Researcher: The target is a PemK family transcriptional regulator from Tissierellia: MQINTFSIINVRFPYYDSRSRSMRFKKRPALVLRRENDSINADLTVLPVSSVTHRENLSVVYDVEVRKDLYPDLNLNRDVSYIRVHKPYTVNSSECVEVICEDIRIYEDLTKSILDKFEDFVGGIIESGRE

The starting nanobody, numbered sequentially like the target, is: QVKLQESGGGLVQPGESLTLSCAVSVRSFKVLIMGWYRQAPGKQREMVASITSLYIPSYLDSVKGRFTVSRDNTKNTVKLQMNSLKPEDTAIYYCNAIAERDDEEYNYWGQGTQVTVSS

In silico complex, binder last:
């Protein structure tokens, strides 16, 4: 079973739970943008999919709203989620435990919005680095 | 409840092979990660190999290329093929499963099976 680009997967994350005073794990959905090589253990560049709890933390420009009722085949658990285009990060495929959606490109409007915003975000980084 | 049953340990000569097998009996749990740990006398328990429900393996560096982990998600079984065994591989091998129910993780261990590679 392969983890494909443009899939949504669950990533297993460690966190410290101060209540129990122990390390625990939670699963977080992520959108796969790029697989770095053909190895079965490959690093993946991903975007977090989150139900942001504080609206002041949302980026008007880079958070892409995903409503469950408009995008049911993404199989997300929350009524509203956000694909956070400005927060790419790397995970290894061994940290991934489930495929939620095989390919988001079934939704062309959503895919275009994500890619356009990612291009804009990366463009800003490049421009800043050349100044 | 989750129950783990291991099999396949034994005594072998250097260079020989063994296959360990573990069946994980679950009800109402998703088995996220299965794997094998080992503990030699006087040493800490160490991860040997693990494999996710997406069939992604991870290995201890000293066993890469000699050991192969595999799993069957239908049967919830995990196997460890151990080739080119060395005396340094002598240990008790434990099956491990990380299982989830109601968004909570639980870590389960088998009773262990002895692998002895004679010198």
């Amino acid at each position: 079973m392969q983890i494909n680009t443009f899939s949504i997967i669950n990533v297993r994350f460690p966190y410290y739970d101060s209540r129990s005073r122990s390390m625990r794990f939670k699963k977080r959905p992520a959108l796969v943008l790029r697989r770095e090589n053909d190895s079965i253990n490959a690093d993946l560049t991903v975007l977090p999919v989150s139900s942001v709890t504080h609206r002041e933390n949302l980026s008007v420009v880079y958070d892409v709203e995903v409503r469950k009722d408009l995008y049911p085949d993404l199989n997300l658990n929350r009524d509203v989620s956000y694909i956070r285009v400005h927060k790419p990060y790397t995970v290894n495929s061994s940290e991934c435990v489930e495929v939620i959606c095989e390919d988001i490109r079934i939704y062309e409007d959503l895919t275009k919005s994500i890619l356009d915003k990612f291009e804009d975000f990366v463009g800003g980084i490049i421009e800043s680095g050349r100044e | 409840q989750v129950k783990l049953q291991e099999s396949g340990g034994g005594l072998v000569q250097p260079g020989e092979s063994l296959t360990l097998s573990c069946a994980v009996s679950v009800r109402s749990f998703k088995v996220l990660i299965m794997g094998w740990y080992r503990q030699a006398p006087g040493k800490q328990r160490e991860m040997v190999a693990s494999i996710t429900s997406l069939y992604i393996p991870s290995y201890l560096d000293s066993v890469k290329g000699r050991f192969t982990v595999s799993r069957d998600n239908t049967k919830n079984t995990v196997k460890l093929q151990m080739n080119s065994l060395k005396p340094e591989d002598t240990a008790i091998y434990y099956c491990n499963a990380i299982a989830e129910r109601d968004d909570e993780e639980y870590n389960y261990w088998g009773q262990g099976t002895q692998v002895t590679v004679s010198s």

Modeller: Every structure and outcome here is predicted, and none comes from measurement.

Researcher: What does P57->T do in the binder's CDR2?

Modeller: It is predicted to be harmful. Proline packs against target I40 and makes a backbone hydrogen bond to target N41. Threonine keeps the bond but loses the packing, and new contacts from binder I56 and S58 to N41 apparently do not compensate. The ring may both cover I40 and stiffen the loop.

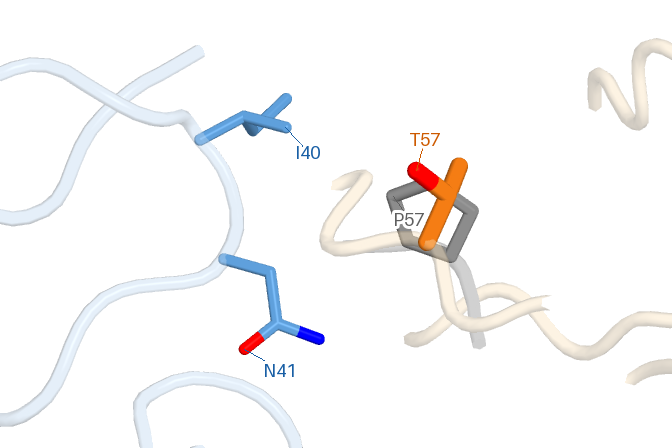
P57->T beside target I40 and N41, with the old side chain gray, the new one orange and the target's residues blue. Throughout, dashed lines are the polar contacts of just the one model drawn; some don't hold up in repeat predictions, and the text doesn't count them.

Researcher: And L32->Y/L54->P, in CDR1 and CDR2?

Modeller: That candidate is predicted to bind far worse. Binder L32 only grazes target V97 and E98, while binder L54 lies against target I3, C96, V97, E98 and V99. No reliable complex emerges after the change. Proline could give up much of that largely hydrophobic packing, but the two substitutions cannot be judged separately.

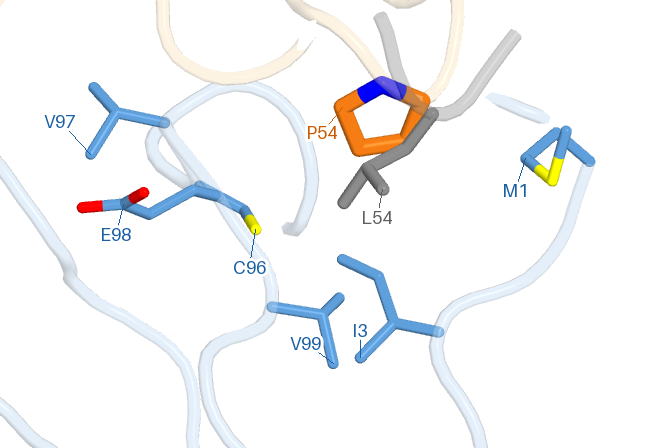
L54->P with target M1, I3 and C96 through V99.

Researcher: How does T52->I/E105->W fare?

Modeller: It comes out far behind in the prediction. Binder T52 rests on target S94, and E105 in CDR3 packs on target R12 and F25, forming a salt bridge with R12. Both replacements are larger and more hydrophobic, and the candidate's placement becomes uncertain. Either could be responsible.

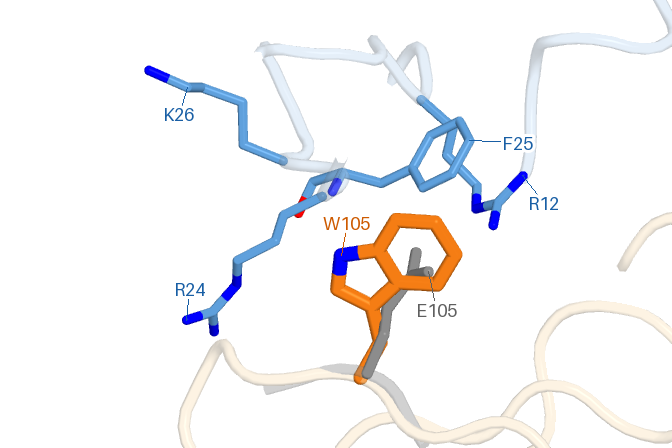
E105->W laid onto the earlier design's pose, with target R12, R24, F25 and K26.

Researcher: What about I33->R in CDR1?

Modeller: It is computed to be strongly unfavorable. Isoleucine packs against target R12, whereas the arginine candidate finds no dependable position. A long, positive side chain beside another arginine plausibly brings both repulsion and crowding.

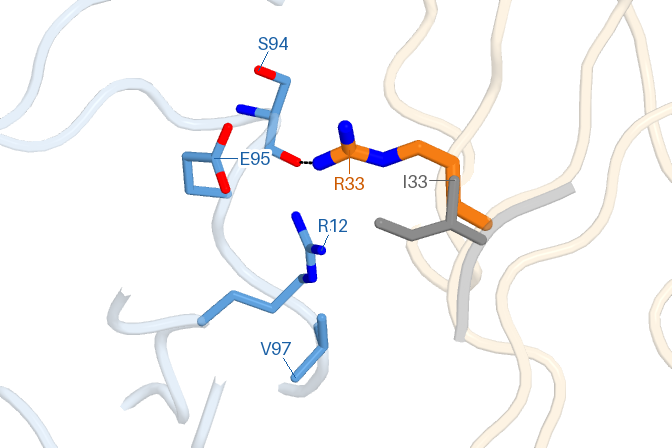
I33->R with target R12, S94, E95 and V97.

Researcher: And an arginine in CDR2, S53->R?

Modeller: That is predicted to be harmless, with no real gain. Serine hydrogen-bonds to the backbone of target V97, and arginine merely brushes that residue. The bond therefore looks dispensable, at least with this replacement. The running best remains the starting design.

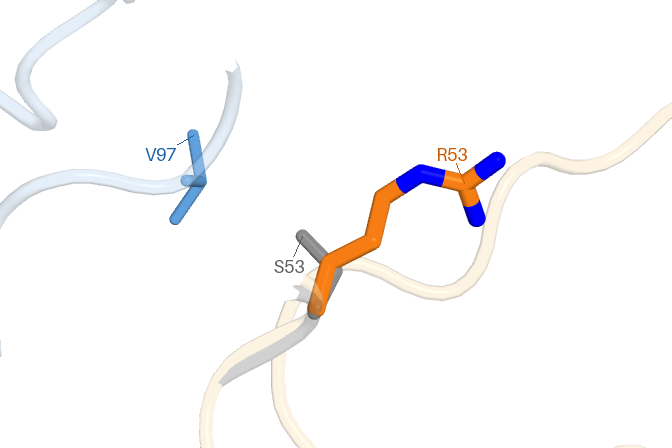
S53->R beside target V97.

Researcher: What happens with E105->M?

Modeller: It comes out about level in the prediction and is not kept. Methionine gives up the salt bridge to target R12, but packs along target F25, K26 and K27 and makes a backbone hydrogen bond to target R24. Its flexible chain seems to trade charge pairing for packing of similar worth.

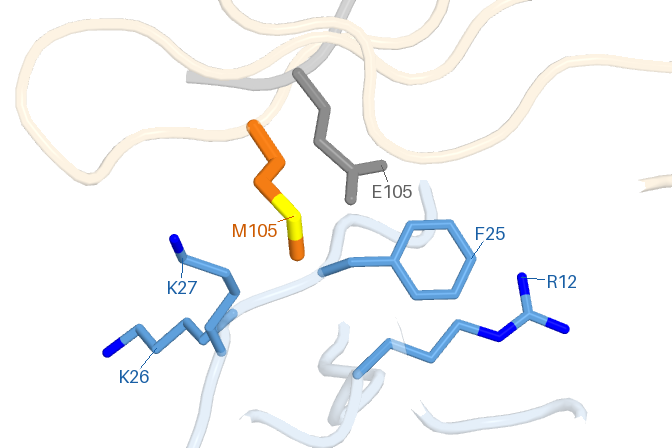
E105->M with target R12, F25, K26 and K27.

Researcher: What does I56->G do in CDR2?

Modeller: It is predicted to be very harmful. Isoleucine packs against target I40, S93 and S94, and with glycine no convincing arrangement appears. Removing the side chain probably leaves a gap and loosens the loop.

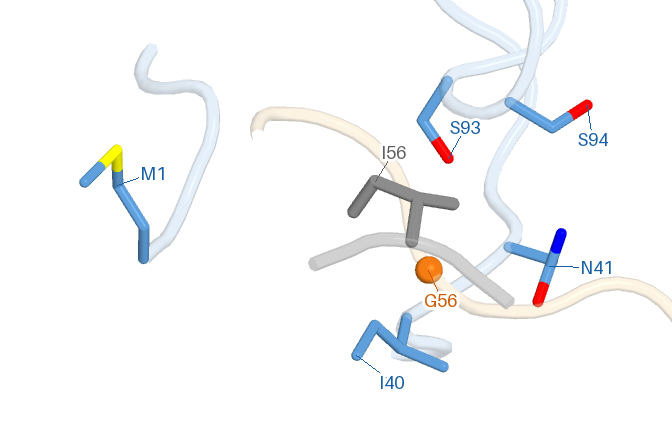
I56->G laid onto the earlier design's pose, with target M1, I40, N41, S93 and S94.

Researcher: How about K30->G/I98->D, in CDR1 and CDR3?

Modeller: The pair is predicted to bind much worse. Binder K30 forms a salt bridge with target E98, though it also sits near the like charge of target K27. Binder I98 packs on target R12. The candidate has no trustworthy docking. Glycine cannot make the bridge and aspartate offers little packing surface, but their shares of the damage are unknown.

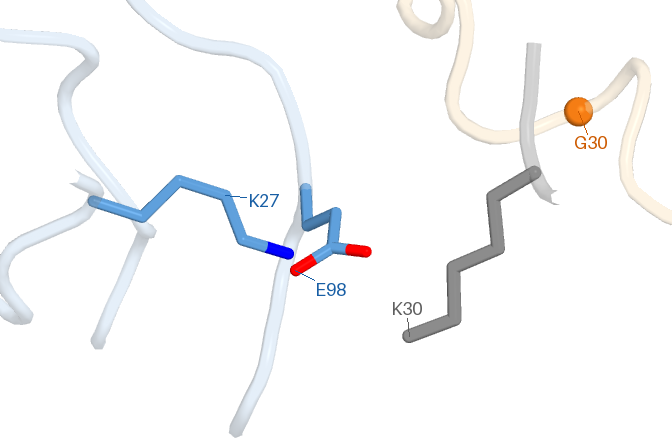
K30->G laid onto the earlier design's pose, with target K27 and E98.

Researcher: What does L54->F give on its own?

Modeller: It is computed to be highly unfavorable. Leucine's contacts with target I3 and C96 through V99 give way to an unresolved interface. Phenylalanine is also hydrophobic, so shape is the likely issue: a broad, rigid ring may not fit where leucine does.

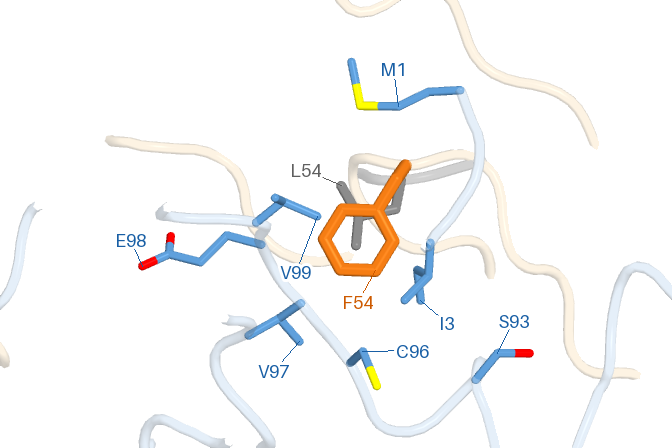
L54->F with target M1, I3, S93 and C96 through V99.

Researcher: And L32->W/P57->G?

Modeller: That candidate falls far behind in the prediction. Binder L32's light touch on target V97 and E98 and P57's hold on target I40 and N41 are replaced by no credible complex. Tryptophan may be too bulky, but replacing the proline is already costly with threonine, so position 32 cannot be singled out.

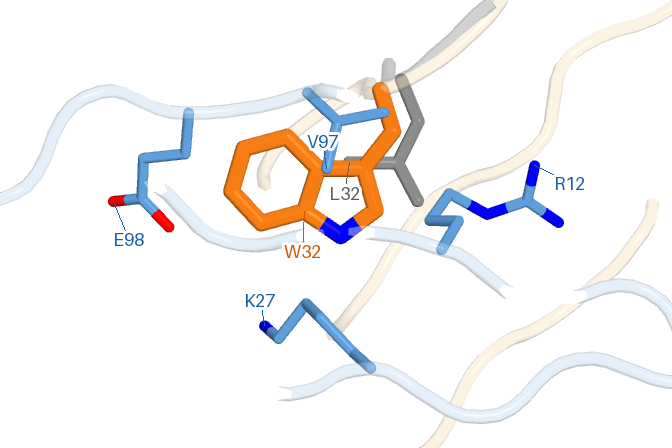
L32->W with target R12, K27, V97 and E98.

Researcher: What about E100->Y in CDR3?

Modeller: It is predicted to bind better and becomes the running best. Glutamate forms a salt bridge with target K27 but sits close to the negative target E98. Tyrosine packs against target K26 and K27, plausibly using their long hydrocarbon stems while removing the repulsion. Binder L32 now also packs on K27, binder D103 makes a backbone-to-backbone hydrogen bond with it, and binder E104 hydrogen-bonds to target Y15. Binder I33 and T52 lose their packing on target R12 and S94.

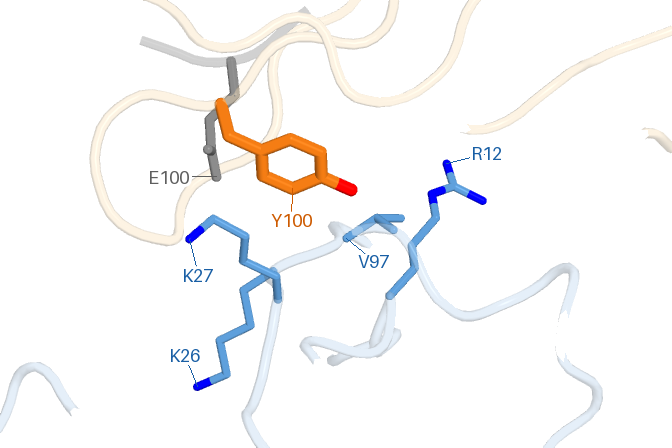
E100->Y with target R12, K26, K27 and V97.

Researcher: With Y100 carried forward, how does Y55->E do in CDR2?

Modeller: It comes out behind in the prediction. Both side chains make only faint contact with target I40, so the local contacts do not explain this. Elsewhere, binder K30 loses its salt bridge to target E98, and binder L32 comes off target K27 and V97. Despite some new packing, that suggests an indirect cost from shifted loops.

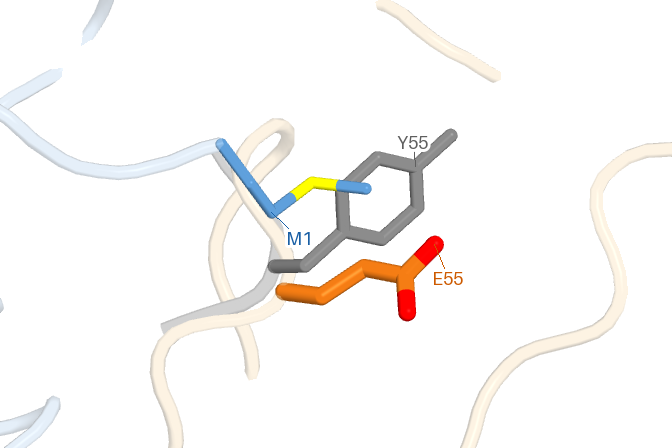
Y55->E with target M1.

Researcher: What does K30->R do?

Modeller: It is predicted to be severely harmful. Lysine pairs with target E98, and although arginine keeps the charge, the candidate has no well-defined placement. The contacts give no clear reason, though arginine's broader tip might fit poorly.

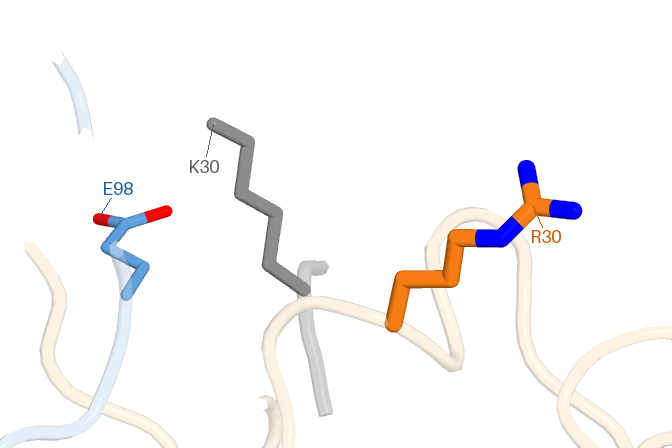
K30->R laid onto the earlier design's pose, with target E98.

Researcher: And I56->V/I98->V?

Modeller: Together they are predicted to be helpful, and both join Y100 in the running best. Binder V56 still packs on target I40, S93 and S94, giving up only isoleucine's contact with target I3. Binder I98 hardly reaches target R12 in the preceding design, and V98 has no consistent target contact. Meanwhile, binder D103 gains packing on target K27, and binder E104 on target Y15. Slightly smaller side chains may let the loops settle closer, but neither substitution can take the credit alone.

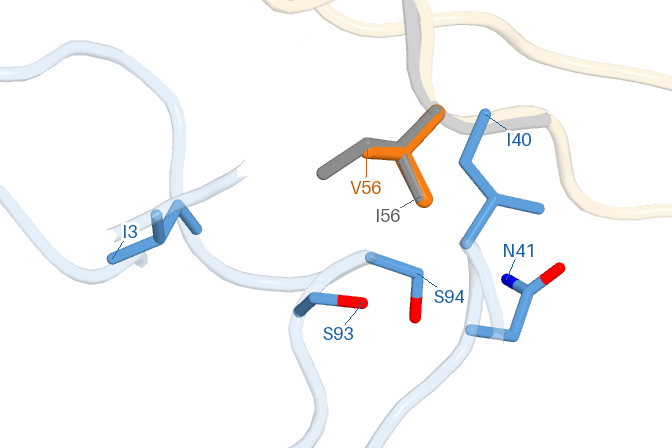
I56->V with target I3, I40, N41, S93 and S94.

Researcher: How does S53->P compare with that design?

Modeller: It is predicted to bind far worse. Proline packs on target V97 in place of serine's hydrogen bond, while binder L32 loses V97 and target E98, and binder L54 loses V97 too. Since arginine drops the same bond without penalty in the starting design, the likelier cause is proline's constrained backbone displacing its neighbors.

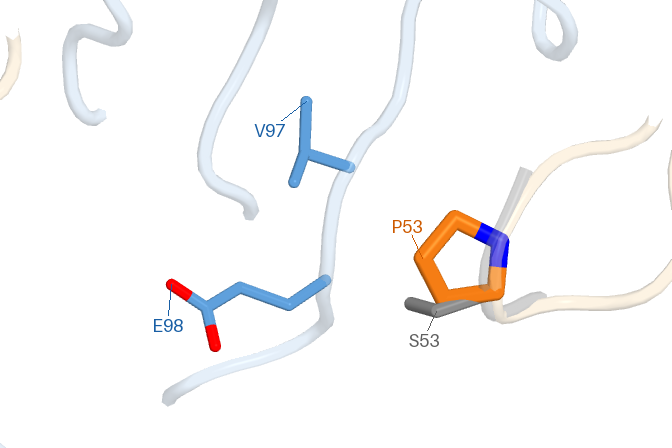
S53->P with target V97 and E98.

Researcher: Which design is best overall?

Modeller: The one carrying I56->V/I98->V/E100->Y, which comes out far ahead of the start in the prediction and has a confidently modelled interface: QVKLQESGGGLVQPGESLTLSCAVSVRSFKVLIMGWYRQAPGKQREMVASITSLYVPSYLDSVKGRFTVSRDNTKNTVKLQMNSLKPEDTAIYYCNAVAYRDDEEYNYWGQGTQVTVSS

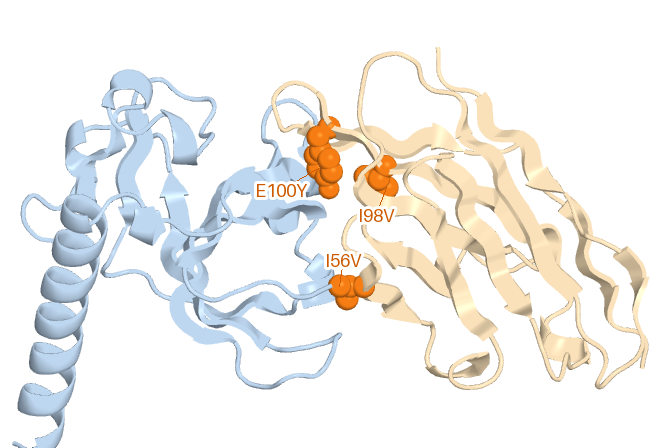
The final complex, with the target pale blue, the binder pale orange and the side chains that differ from the start as orange spheres.

Researcher: What does this target want from a binder?

Modeller: The predictions favor closely fitted hydrophobic side chains around the target's V97–V99 strand. Binder L54 covers that strand along with target M1 and I3, while binder L32 and I33 also pack on V97. Beside them, binder V56 and P57 cover target I40, with V56 reaching target S93 and S94. That region appears to suit leucine at 54, a small branched side chain at 56 and proline at 57.

Along the target's basic R24–K27 stretch, the predictions favor aromatic packing flanked by acids. Binder Y100 lies on target K26 and K27, and binder D103, E104 and E105 form salt bridges with target K27, R24 and R12, respectively. Methionine is tolerated at 105 in the starting design.

They argue against arginine at binder positions 30 or 33, proline at 53, phenylalanine at 54, glutamate at 55, glycine at 56 and threonine at 57. Aromatics at 32 appear only in unfavorable pairs, so they remain suspect without being individually implicated.